# Side-chain replacements in a minibinder against a Sulfolobaceae CBS domain-containing protein

Target, a CBS domain-containing protein from Sulfolobaceae: MIVSQLITKKPVIASKDISIREAAKIMKKEEVGSLVIVDKDYKAIGIVTERDLLYAIADEIPLDKPVSEIMSQNPVTIEENSDISEAVALMTSREIRHLIVVDHDGKVKGVISIRDVARAVGAIALDLAFW

Starting design: PSKKARAVARLQRQSDETIAKVRRAHRRGDRAATGANIDRLMALLTRLSSKLLEPDPEDDPAEIDRAFDQLLKYLSSVIQEVKEKKAQ

All structures and binding effects described here came from computation rather than measurement.

## 1. S49A

The model suggested that S49A raised affinity for the target. In the binder's second helix, serine and alanine both lay against target I114 and R115. With those partners unchanged, the gain may have come from removing a hydroxyl poorly suited to the greasy surface of I114. This design became the running best.

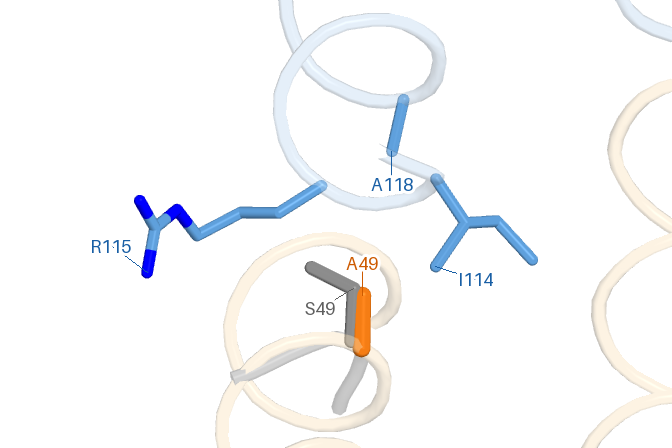
S49A beside target I114, R115 and A118, with the old side chain gray, the new one orange and target residues blue. These views use one predicted model apiece and draw its polar contacts as dashes; a bond that most other predictions lack is treated as absent in the text.

## 2. I79S/K86R

With I79S/K86R built in, the binder was predicted to be a looser partner, and neither replacement was kept. In the third helix, I79 had touched target S85, V88 and V121, whereas serine reached only S85. R86 met target L128, where lysine had made no lasting contact. Lost hydrophobic contact at 79 was a plausible cause, though the replacements were not separated.

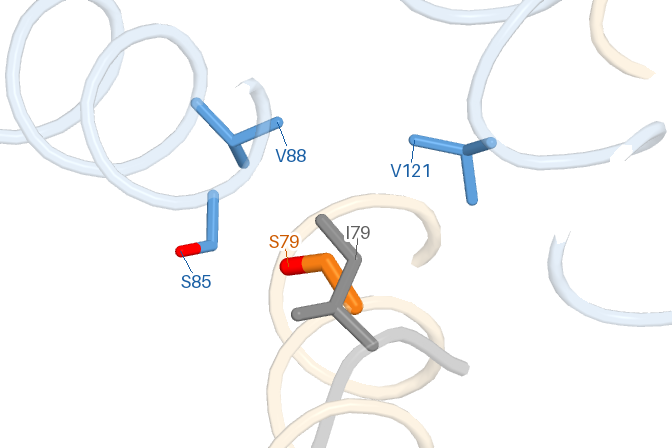
I79S with target S85, V88 and V121.

## 3. P55N

P55N was likely detrimental to binding, relative to the running best. The loop proline had rested against target E50 and L54, while asparagine only grazed target E50 and R51. Proline offers a nonpolar ring and stiffens the backbone, and either property may have been missed, so P55 stayed.

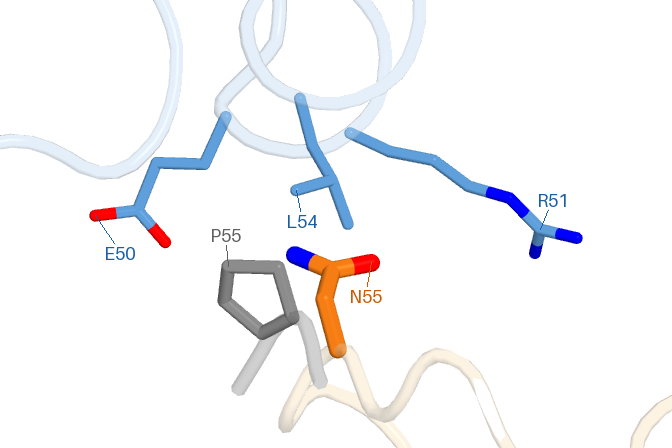
P55N with target E50, R51 and L54.

## 4. L53Y

L53Y made the binder bind worse in the prediction and was dropped. This second-helix leucine had contacted target I114. Tyrosine also reached target R97, H98, S113 and R115, and hydrogen-bonded to the backbone of R97 and I114. However, binder A49 lost target I114 and binder L75 lost target V121, suggesting that the ring made room for itself at its neighbours' expense.

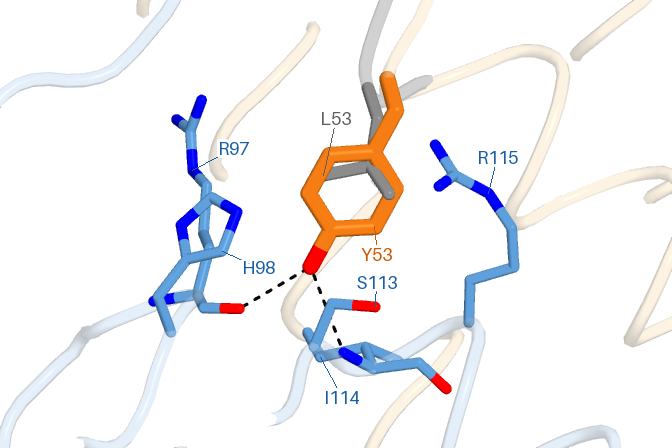
L53Y with target R97, H98, S113, I114 and R115.

## 5. D56F/V82E

The model suggested that D56F/V82E left affinity lower than before, so both were discarded. In the loop, phenylalanine settled against target L54, which aspartate had only brushed. In the third helix, glutamate retained valine's contacts with target I124 and L128 but lost A125. A charge on this hydrophobic patch may have been costly, although neither replacement was tested alone.

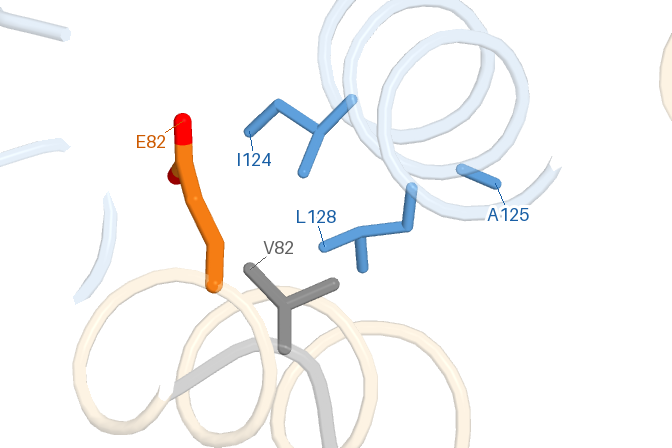
V82E with target I124, A125 and L128.

## 6. L72Y/L75Y

Given L72Y/L75Y, the binder was expected to be a far looser partner, and both third-helix leucines stayed. Y72 preserved contacts with target M91, T92 and I114 and added a hydrogen bond to the I96 backbone. Y75 kept target A118, exchanged V121 for V88, I114 and V117, and hydrogen-bonded to the I114 backbone. Together, the bulky rings with their polar tips probably fitted this nonpolar surface poorly, despite the new bonds.

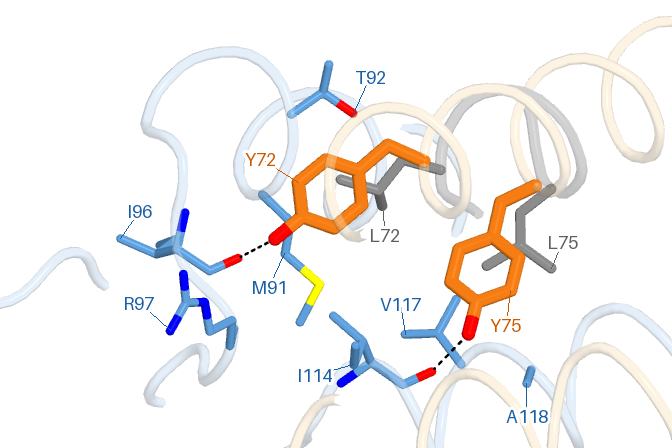
L72Y/L75Y with target M91, T92, I96, R97, I114, V117 and A118.

## 7. R31L

R31L was likely neutral for binding and was not adopted. In this comparison, the second-helix arginine only skimmed target F130 and W131, and leucine only skimmed F130. Neither seemed to contribute much at the end of the target chain.

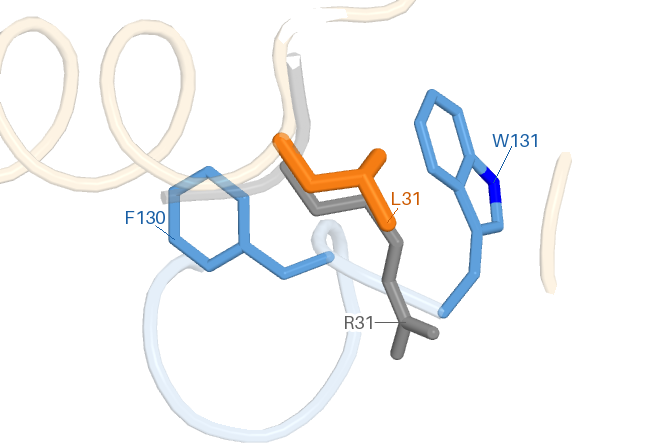
R31L with target F130 and W131.

## 8. L72I/I79F

L72I/I79F weakened predicted binding, and the running best stood. I72 met the same target residues as leucine: M91, T92 and I114. F79 kept target S85 and V121 but traded V88 for I84, while nearby binder V82 lost target I124. The ring may have disturbed the end of the third helix, but the β-branched isoleucine at 72 could also have been responsible.

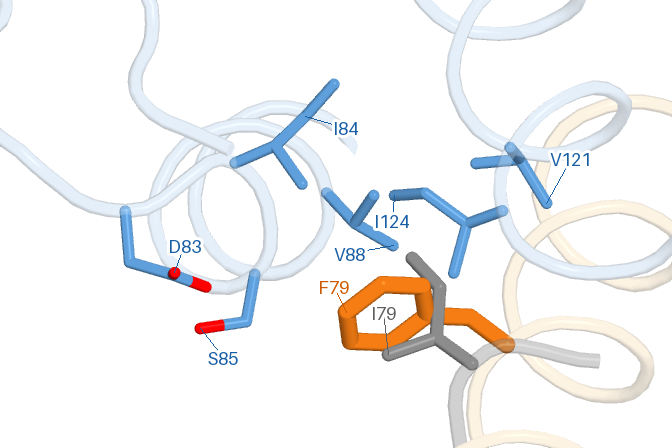
I79F with target D83, I84, S85, V88, V121 and I124.

## 9. H26Q

According to the model, H26Q left affinity higher than before, and it joined S49A in the running best. Neither histidine nor glutamine at this first-helix position made a persistent contact with the target, so the contacts did not explain the gain.

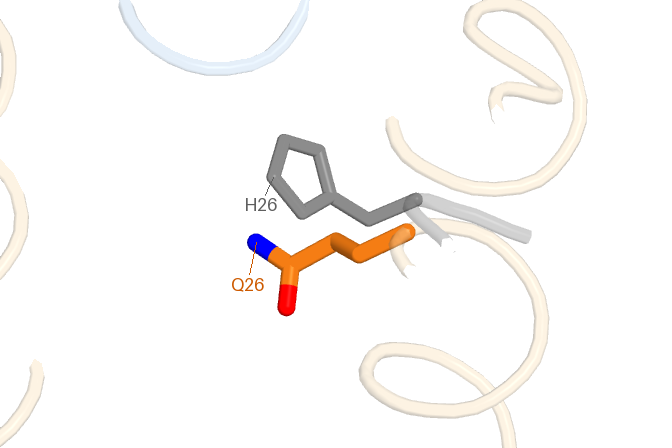
H26Q, with no target residue close enough to be drawn.

## 10. M42L

With M42L, the target was predicted to find the binder a looser partner. From the second helix, methionine had spanned target V121, G122 and A125, whereas leucine missed A125. The longer, more flexible side chain probably followed this shallow surface better, and it was retained.

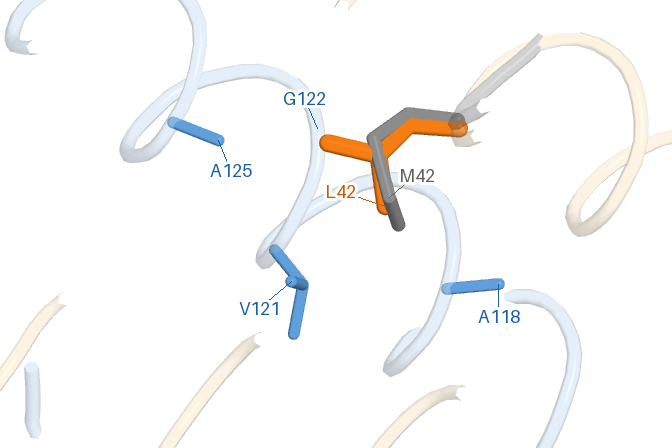
M42L with target A118, V121, G122 and A125.

## 11. R31Y

R31Y was likely neutral relative to the running best and was not carried forward. Here arginine lay against target W131 and hydrogen-bonded to its backbone, while tyrosine only grazed target A129 and W131. Binder I38 picked up target L126. Arginine's contacts varied between predictions, suggesting that they were loose and easily given up.

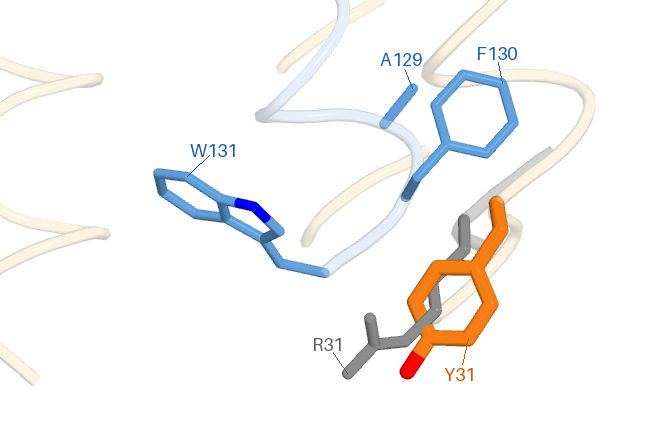
R31Y with target A129, F130 and W131.

## 12. E81L

E81L made the binder bind worse in the model and was set aside. The third-helix glutamate had leaned on target L128, but leucine found no stable partner. Binder V82 gained target A125, while binder K83 lost its hydrogen bond to target S85. Added hydrophobicity apparently offered little when the side chain did not engage the target.

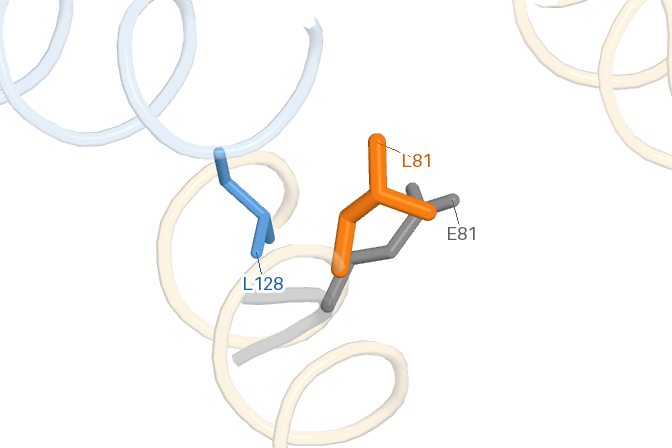
E81L with target L128.

## 13. D65Q/I79H

The model suggested that D65Q/I79H left affinity far lower, and neither was kept. In the third helix, D65 had formed salt bridges with target R51 and R97, and I79 had touched target S85, V88 and V121. The variant could not be placed reliably on the target, so its contacts were unknown. Losing the negative charge, setting a polar ring against the valines, or both could have been responsible.

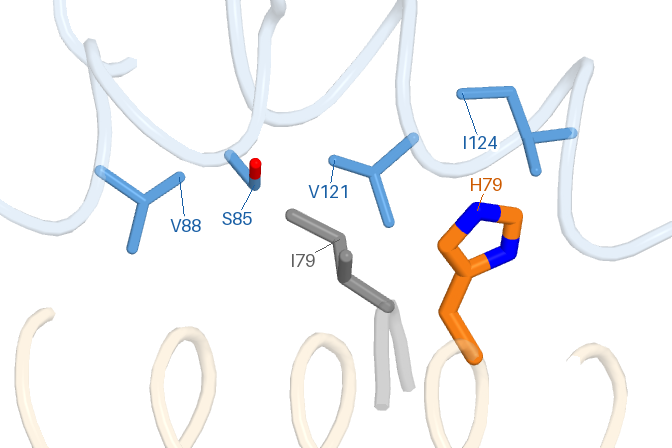
I79H, laid onto the earlier design's pose, with target S85, V88, V121 and I124.

## 14. V78I/I79V

With V78I/I79V, the binder was expected to be a tighter partner, and both replacements entered the running best. I78 contacted target V121 and A125, as valine had. V79 kept target S85 and V121 but released V88. Elsewhere, binder I38 gained target L126, while binder D65 lost its salt bridge to target R51. Shifting a methylene group between these third-helix neighbours may have improved the fit around target V121, but neither replacement could be credited alone.

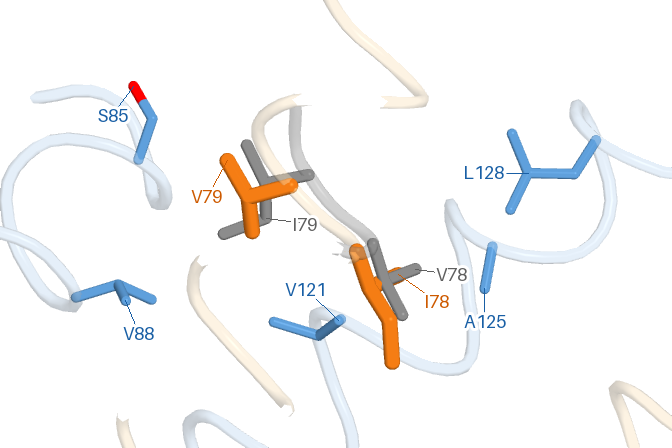
V78I/I79V with target S85, V88, V121, A125 and L128.

## 15. L71F

L71F was likely detrimental to binding and was left out. The third-helix leucine had touched target I114, and phenylalanine added A118. Meanwhile, binder M42 lost target V121 and gained R119 and A123, and binder P55 lost target R51. The larger ring seemed to shift the surrounding packing unfavorably.

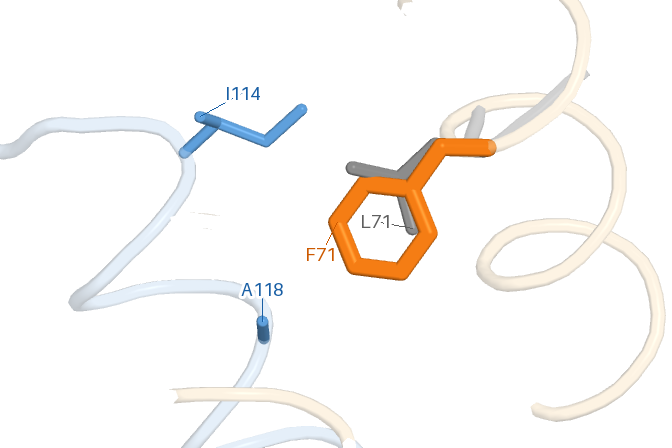
L71F with target I114 and A118.

## 16. A49W

A49W made predicted binding far worse, so alanine remained. It had sat against target I114 and R115, whereas the tryptophan variant yielded no dependable binding arrangement. Together with S49A, this suggested a tight space suited to a small nonpolar side chain.

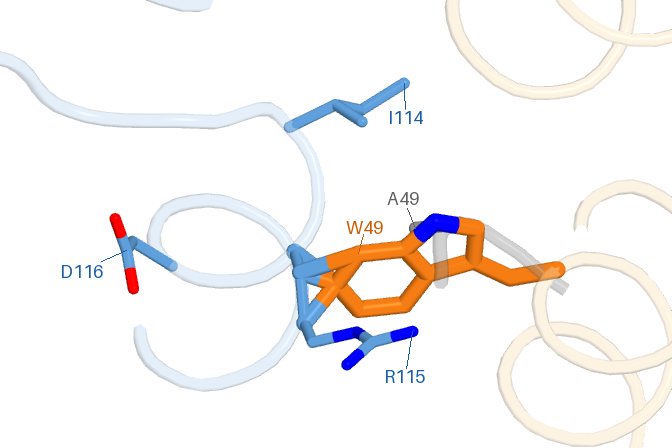
A49W with target I114, R115 and D116.

## 17. R31V

The model suggested that R31V left affinity about where it was, and arginine stayed. Valine preserved the contact with target F130 but lacked arginine's hydrogen bond to that residue's backbone. As with leucine and tyrosine, the identity of binder position 31 appeared to matter little.

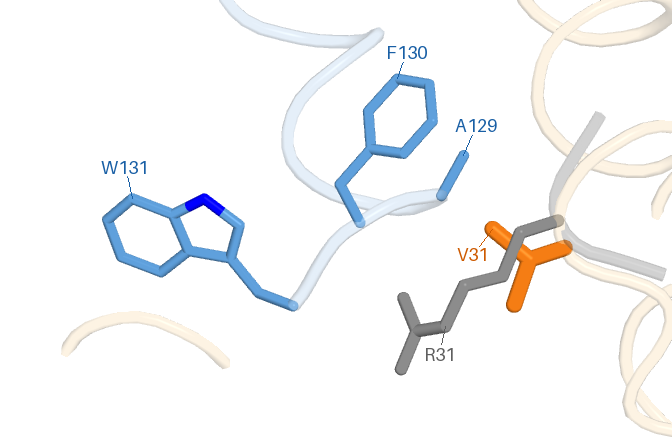
R31V with target A129, F130 and W131.

## What the predictions favor for this target

The best design overall carried H26Q/S49A/V78I/I79V. It had a confidently modelled interface and was predicted to bind far better than the starting design.

Final design: PSKKARAVARLQRQSDETIAKVRRAQRRGDRAATGANIDRLMALLTRLASKLLEPDPEDDPAEIDRAFDQLLKYLSSIVQEVKEKKAQ

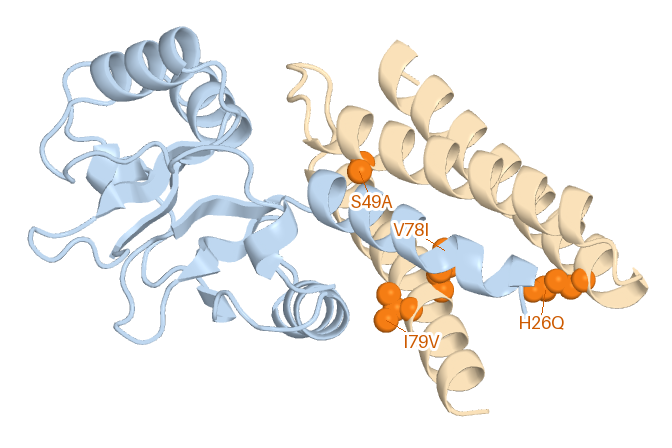
The whole final complex, with the target pale blue, the binder pale orange and side chains that differ from the start as orange spheres.

The predictions favored a closely fitted, mostly aliphatic face on the binder's second and third helices, covering the target helix that runs from I114 through V121 to L128. Around target I114, they favored a small alanine at binder position 49 and leucines at 53 and 71. Farther along, they favored methionine at 42 and the pairing of isoleucine at 78 with valine at 79. Binder L72, L75 and V82 completed this face, although they were only ever replaced in pairs with another residue.

At the edges, the predictions favored keeping binder P55 against target E50 and L54, and binder E81 against target L128. Binder D65 offered a complementary charge to target R97, though its value was never isolated. Binder position 31 tolerated varied chemistry, and glutamine at 26 was favored for reasons the contacts did not reveal.

The clearest thing to avoid was aromatic bulk in the core, which lowered predicted binding even when it added contacts or hydrogen bonds. Designs with polar or charged residues at binder position 79 or 82 also fared worse, always alongside another replacement. In these models, the target preferred a snug fit to a larger side chain.